Biochemist: The target is a bacterial lysozyme: MQLSEQGLKLIKSFEGMRLNAYRDTAGVWTIGYGSTRYNDAKRVKPGDKLANESVADTLFRKTLGDYQNAVNKFVTVPLTQNQFDALVSFAYNTGTGALKASTLLTKLNETDYAGAAAQFLIWNKITDPKSKKKIVSDALVTRRKKESQLFLSTTKT

The starting minibinder is: VNVDDFRRALGRAQAAFQNGDPADDDDLRRLRRAVADPELPELLFRGELRARHYWKAIFAEEDRRR

Predicted structure:
Amino acid sequence: MQLSEQGLKLIKSFEGMRLNAYRDTAGVWTIGYGSTRYNDAKRVKPGDKLANESVADTLFRKTLGDYQNAVNKFVTVPLTQNQFDALVSFAYNTGTGALKASTLLTKLNETDYAGAAAQFLIWNKITDPKSKKKIVSDALVTRRKKESQLFLSTTKT
Amino acid sequence: VNVDDFRRALGRAQAAFQNGDPADDDDLRRLRRAVADPELPELLFRGELRARHYWKAIFAEEDRRR
């Protein structure tokens, strides 16, 4: 399966877009909708710039390829387009390894779609870098709710 | 360090963190070795690079306490 245009718009809404290369919180040179490499696998460098949003969109679709492939590989049960899009959004945010190890994926591959949808809501915690305490992230709460709602939705026309 | 080993160890540690379970000791050892490897960043994608930075800081703080 491949990400729909609606799913792509949803993920873009979470990631934001910058045409000028910037350092992310890990000190990694990043561009567009969160890409760290170009189509030729070369790393983003300081001072790099994308011409416009259309170029950023093309790069982002390439970057998403690994995450789409991971969902297609890991899920062994039928998915709707909405379910696929929600899973790609989840994997892009948390990592393909996180999806692979998740109770979400386990329940999904047992055909427990409702249980899988509820598992999105669990992935809302971070470690505060100052206090080192486990805290709930409001941004992740919002994102997980939107992803779970998409996963539960029947059809968009 | 092997990127796939890092991804798997990270994924299991993240799942345990979200579930409120203790992380597996072997996974923590793999993460500690991986975050110390100066060549690992050249093999990683955005989310993995952020996770590496995060775990590197956590392990450095643990080492200071010892």

Structural biologist: However plausible, the structures and binding effects here are all computed, not measured.

Biochemist: Would Q14D/Q18N be a gain or a loss for binding?

Structural biologist: Both glutamines, in binder helix 1, rest against target W123; Q14 hydrogen-bonds to the target backbone at T94, and Q18 at N124 and K125. The prediction is a large loss, with no reliable binding pose. The shorter side chains may not reach those partners.

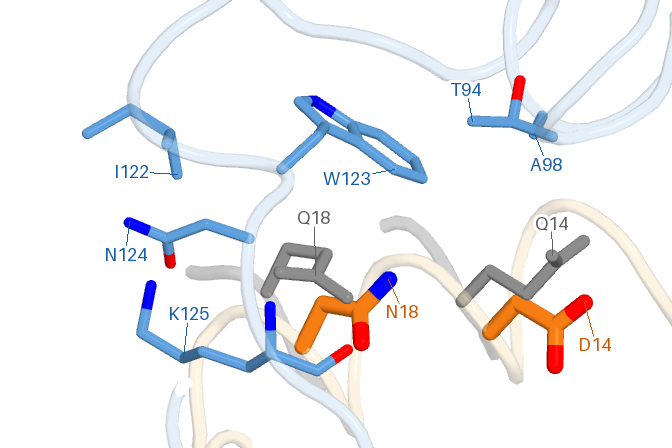
Q14D/Q18N overlaid on the parent pose near target T94, W123 and K125, with old side chains gray, new ones orange and target residues blue. Here and below, any dashes link polar atoms that lie close in one sampled model; the text follows the consensus of the predictions, so the two can differ.

Biochemist: Binder R12 and G20 graze target A101 and K134, while H53 lies against target A26. Any binding penalty from R12V/G20W/H53W?

Structural biologist: Yes, a heavy predicted penalty. No convincing complex emerges, perhaps because the tryptophans are hard to accommodate.

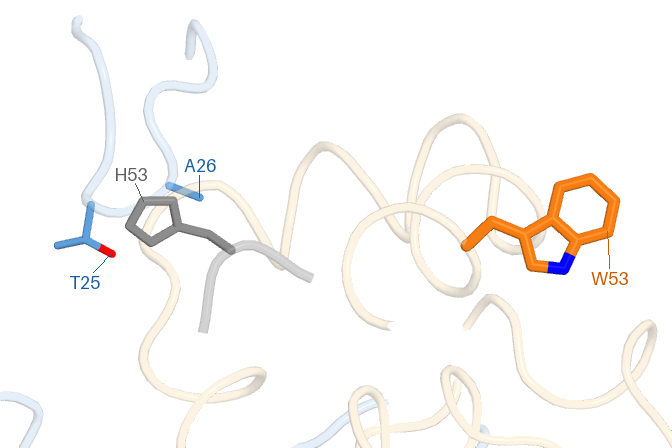
H53W overlaid on the parent pose beside target T25 and A26.

Biochemist: Is R12W/I58T favourable or unfavourable?

Structural biologist: R12 only brushes target A101, and I58, in helix 4, has no lasting target contact. The mutant is predicted to be strongly unfavourable, its placement uncertain. Those sparse contacts don't explain why.

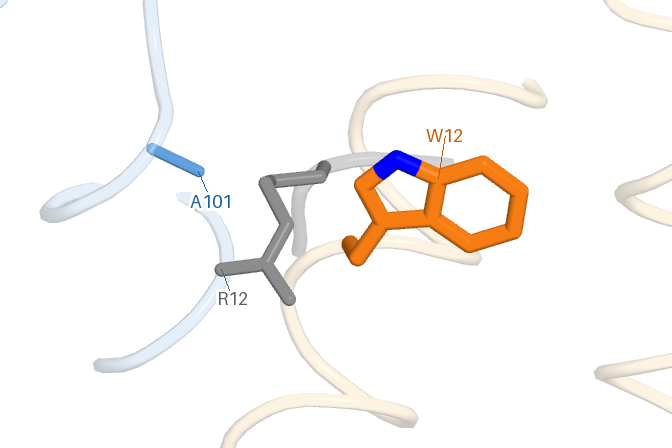
R12W beside target A101.

Biochemist: Were the binder to carry A15M/L44E/F45T, how would it fare relative to the parent sequence?

Structural biologist: A15 nestles against target A101 and W123; in the binder's loop, F45 leans on target R37 and L44 skims it. Likely worse, with no dependable pose. Methionine may crowd a spot suited to alanine.

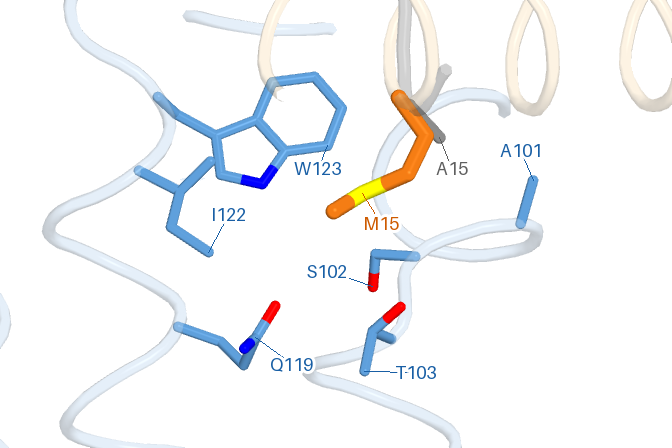
A15M near target A101 and W123.

Biochemist: Binder F17 lies across target K125, I126 and K134, its backbone bonding to K134, which loop residue G20 grazes. Is F17L/G20A a gain or a loss?

Structural biologist: A large predicted loss, without a clear docking position. Leucine may cover those side chains' hydrocarbon portions less well than a ring, though G20A could contribute.

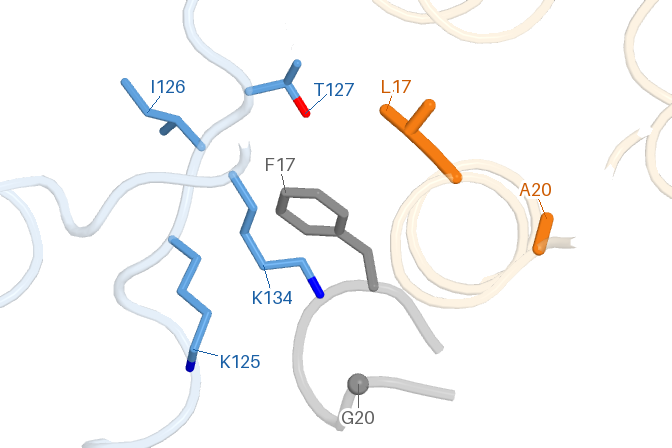
F17L/G20A overlaid on the parent pose near target K125, I126 and K134.

Biochemist: Any penalty from L43Q/H53L?

Structural biologist: L43, in helix 3, hardly meets target R37, and H53, in helix 4, contacts target A26. Yes, a large one is predicted. The pose becomes uncertain, and these modest contacts offer no clear reason.

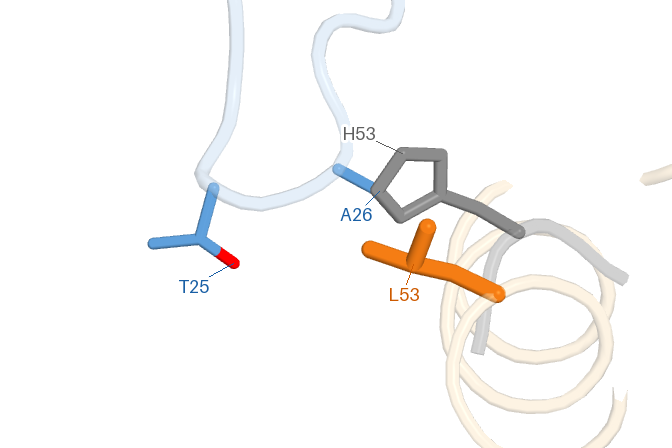
H53L beside target T25 and A26.

Biochemist: State whether A15L/F17H/F45W is favourable or unfavourable.

Structural biologist: On the target, A15 meets A101 and W123, F17 meets K125, I126 and K134, and F45 meets R37. Very unfavourable, as modelled, with no settled pose. Crowding at 15 or a more polar ring at 17 could be responsible.

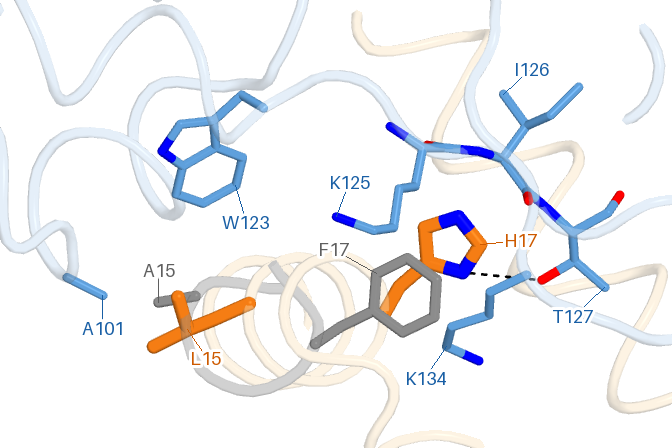
A15L/F17H near target A101, W123, I126 and K134.

Biochemist: Binder G11 skims target G97, A98 and A101, while L49 and H53 cover target V28 and A26. How would G11Y/L49K/H53S fare?

Structural biologist: Likely far worse than the parent sequence; it cannot be placed reliably. Tyrosine may obstruct helix 1's approach, and lysine brings charge to a hydrophobic contact.

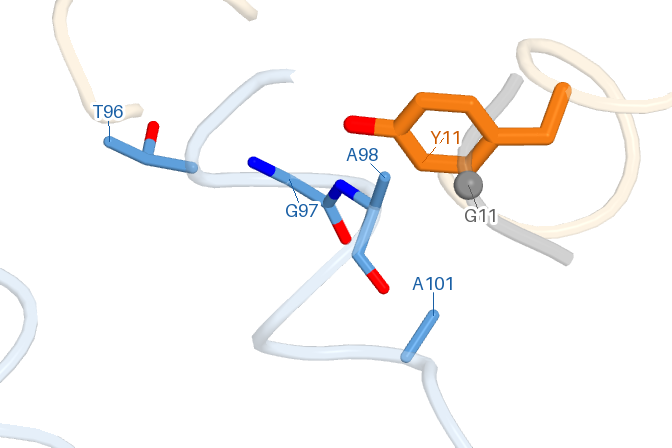
G11Y near target G97, A98 and A101.

Biochemist: Would Q18M/P41L be a gain or a loss?

Structural biologist: Q18 contacts target W123 and bonds to the N124 and K125 backbone; P41 lightly touches target R37 and R43. A large computed loss, with no trustworthy pose. Methionine lacks glutamine's hydrogen-bonding amide, which may account for some of it.

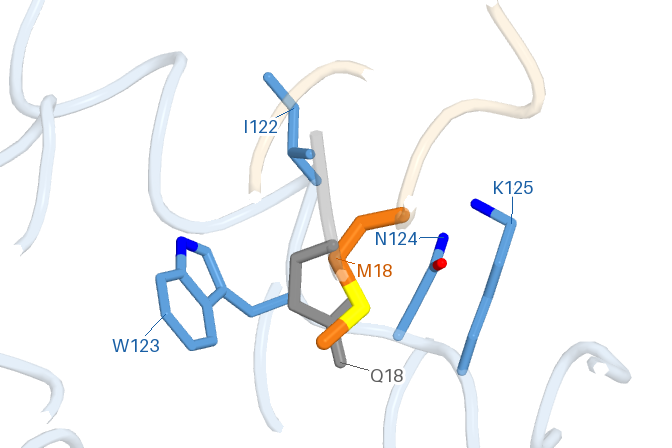
Q18M beside target W123, N124 and K125.

Biochemist: Binder Q14 meets target T94 and W123, and G20 just reaches target K134. Does Q14N/G20F carry a penalty?

Structural biologist: Yes, a severe one is expected, and no clear complex forms. Shorter reach at 14 or a bulky ring in the loop could be the cause.

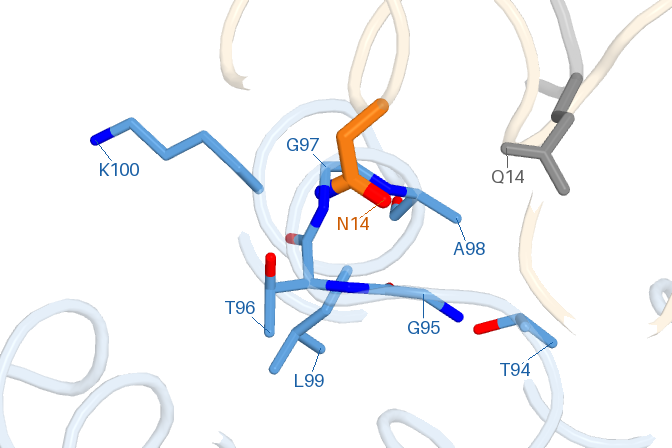
Q14N overlaid on the parent pose near target T94 and A98.

Biochemist: Is N19E/R46N favourable or unfavourable?

Structural biologist: N19, ending helix 1, grazes target T103 and I122. R46, in helix 4, salt-bridges to target E15, contacts T36 and hydrogen-bonds to Y92. The prediction is favourable, so this becomes the parent sequence. E19 hydrogen-bonds to the side chain and backbone of target T103; N46 does likewise with target T36 and fits against S35 and T63. These bonds may outweigh the lost salt bridge, though neither replacement can be credited alone.

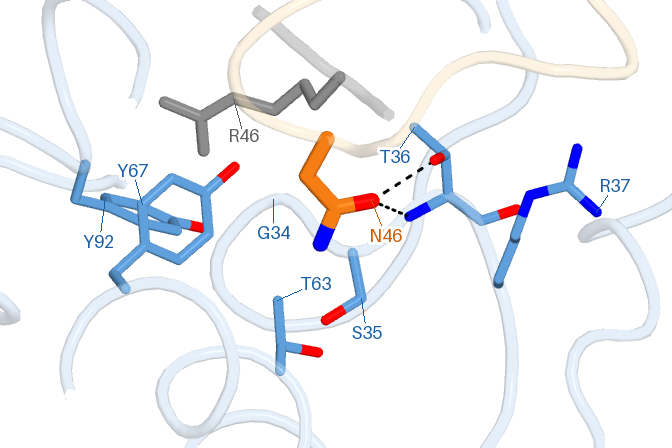
R46N among target S35, T36, T63 and Y92.

Biochemist: How would E19N/N46R/Y54L fare against that parent sequence?

Structural biologist: E19 and N46 hold target T103 and T36, while Y54 now only brushes target L140. Likely far worse, without a credible pose. Undoing the adopted replacements probably forfeits their hydrogen bonds, and Y54L may add to the cost.

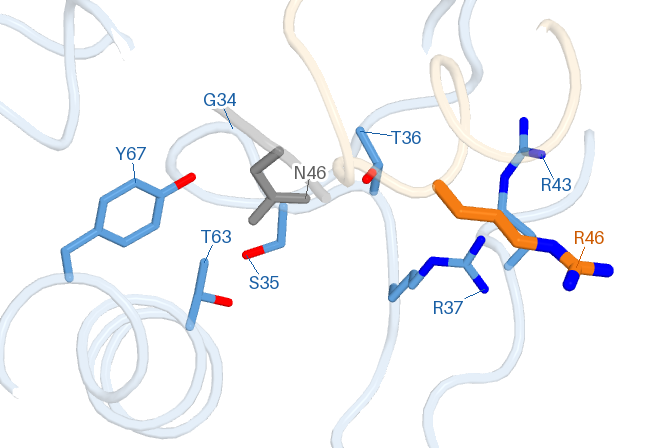
N46R overlaid on the parent pose near target S35, T36 and T63.

Biochemist: Binder E19 bonds to target T103, and the backbones of P41 and L44 to target R43 and R37. Is E19V/P41D/L44E a gain or a loss?

Structural biologist: A large predicted loss. D41 and E44 keep those backbone bonds, but V19 merely skims target I122, and salt bridges from binder E42 and R50 to target R43 and E15 disappear. New hydrogen bonds elsewhere apparently cannot replace those bridges and the hold on T103.

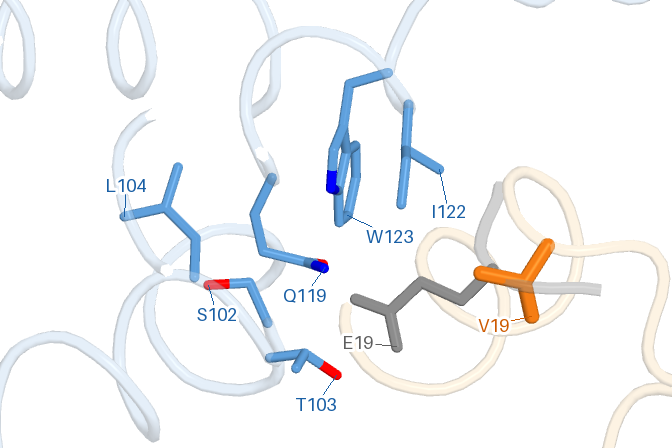
E19V near target T103 and I122.

Biochemist: Any binding penalty from F17D/Q18H?

Structural biologist: F17 covers target K125, I126 and K134, and Q18 bonds to the target backbone at N124 and K125. Yes, a penalty is predicted. D17 gains a salt bridge to K134 but leaves K125 and I126; H18 stays against target W123 and K125 without the hydrogen bonds. Charge pairing seems insufficient compensation.

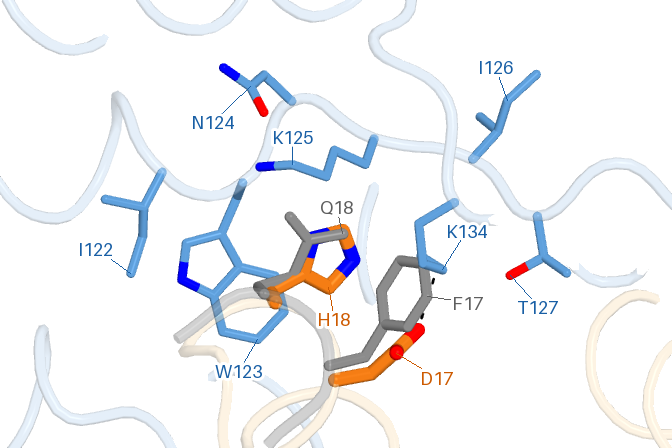
F17D/Q18H near target W123, K125, I126 and K134.

Biochemist: And is F17D/R50F favourable or unfavourable?

Structural biologist: F17 covers that same patch; R50, in helix 4, pairs with target E15 and touches G34. Unfavourable, as modelled. D17 again pairs with target K134, while F50 settles against target D24, V28 and T36. Losing the ring at 17, the charge at 50, or both probably outweighs those contacts.

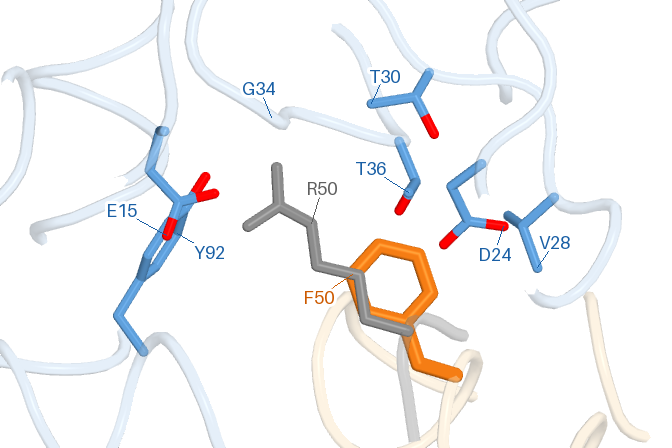
R50F among target E15, D24, V28 and T36.

Biochemist: Were the binder to carry G20D/F45L/G47A, how would it fare?

Structural biologist: G20 now has no steady partner, F45 grazes target T36, R37 and D66, and G47's backbone bonds to target Y67. Likely far better, and it becomes the parent sequence. D20 salt-bridges to target K134, L45 fits against target D66 and Y67, and A47 keeps the backbone bond, possibly steadying helix 4. Binder H53 and Y54 also engage target V28 and T127, although Q14 and R50 release target T94 and E15. Better charge pairing and fit may share the credit.

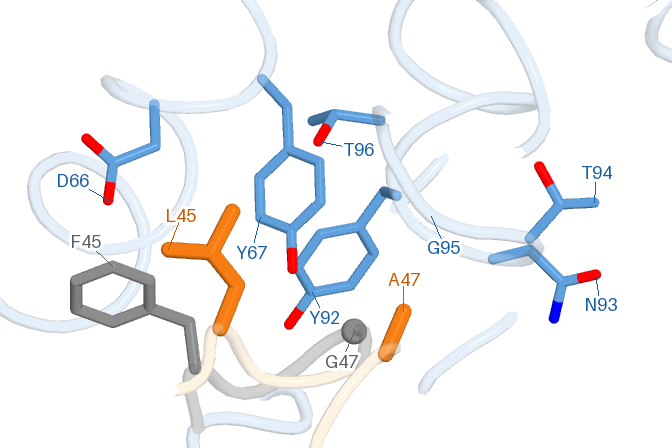
F45L/G47A near target D66 and Y67.

Biochemist: Would R12P/E19Y/E42Y be a gain or a loss?

Structural biologist: R12 brushes target A101, E19 bonds to target T103, and E42 pairs with target R37 and R43. A large predicted loss, with no reliable placement. Proline may disrupt helix 1, and tyrosines cannot supply the glutamates' charge.

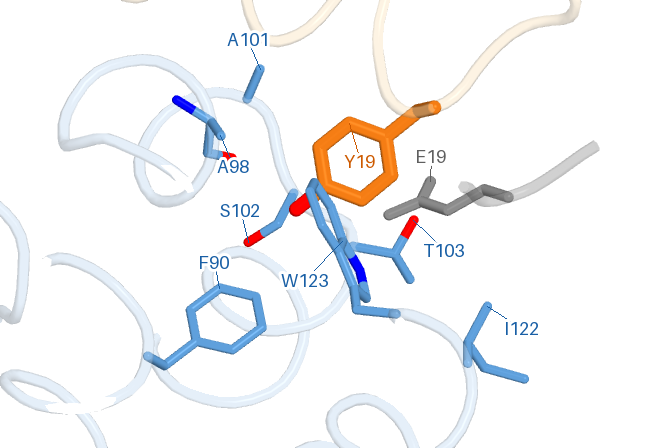
E19Y overlaid on the parent pose near target T103, I122 and W123.

Biochemist: Binder F17 and Q18 grip the target around K125, and D20 pairs with target K134. Any penalty from F17E/Q18F/D20W?

Structural biologist: Yes, a steep predicted penalty, and no convincing pose. Removing the ring at 17, the amide at 18 and the charge at 20 probably dismantles that patch.

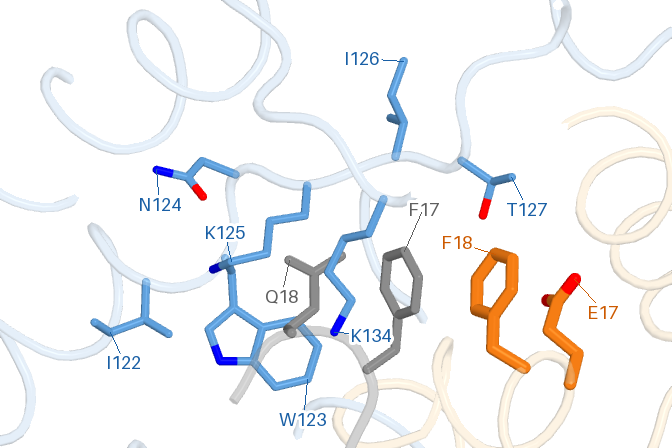
F17E/Q18F overlaid on the parent pose near target W123, K125 and K134.

Biochemist: State whether A15K/F17Y/Q18W is favourable or unfavourable.

Structural biologist: A15 meets target A101 and W123, F17 covers target K125, I126 and K134, and Q18 bonds to the neighbouring target backbone. Strongly unfavourable, by prediction. K15 loses W123, Y17 trades K125 and I126 for hydrogen bonds to target T127, and W18 contacts target T94, W123 and L140 without glutamine's bonds. The added bulk may shift the binder, since L45 also leaves target D66 and Y67.

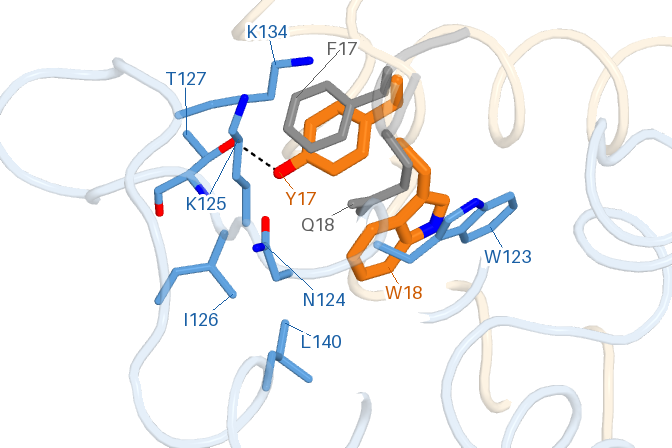
F17Y/Q18W near target W123, T127, K134 and L140.

Biochemist: Which design comes out best overall?

Structural biologist: The one carrying N19E/G20D/F45L/R46N/G47A, which has a confidently modelled interface and is predicted to bind far better than the start: VNVDDFRRALGRAQAAFQEDDPADDDDLRRLRRAVADPELPELLLNAELRARHYWKAIFAEEDRRR

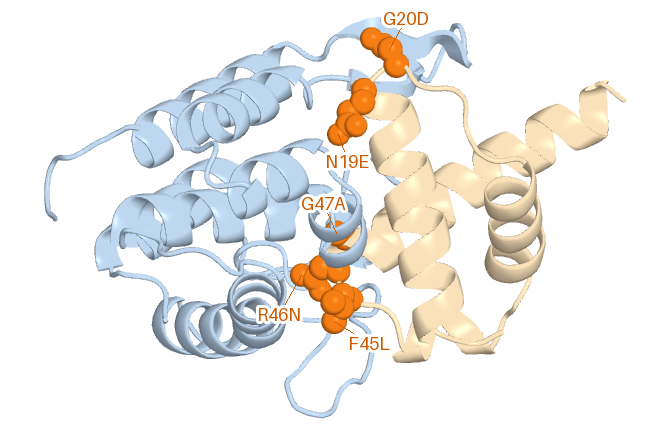
The final complex, target pale blue and binder pale orange, with side chains that differ from the start as orange spheres.

Biochemist: What does this target want from a binder?

Structural biologist: Around helix 1, the predictions favour a small alanine at 15 against target A101 and W123, phenylalanine at 17 across target K125, I126 and K134, and glutamine at 18 to reach the target backbone. Acidic side chains suit 19 and 20, hydrogen-bonding to target T103 and pairing with K134.

Further along, they favour glutamate at 42 for target R37 and R43, leucine at 45 against target D66 and Y67, a compact hydrogen-bonding asparagine at 46 by target T36, and alanine at 47. Binder L49 and H53 cover target V28, R50 pairs with target D24, and Y54 bonds to target T127.

They disfavour bulk at 15, aromatics at 20, replacing F17 or Q18, and giving up E19's hydrogen bonds. Every mutant combines replacements, so these preferences for individual positions remain inferences.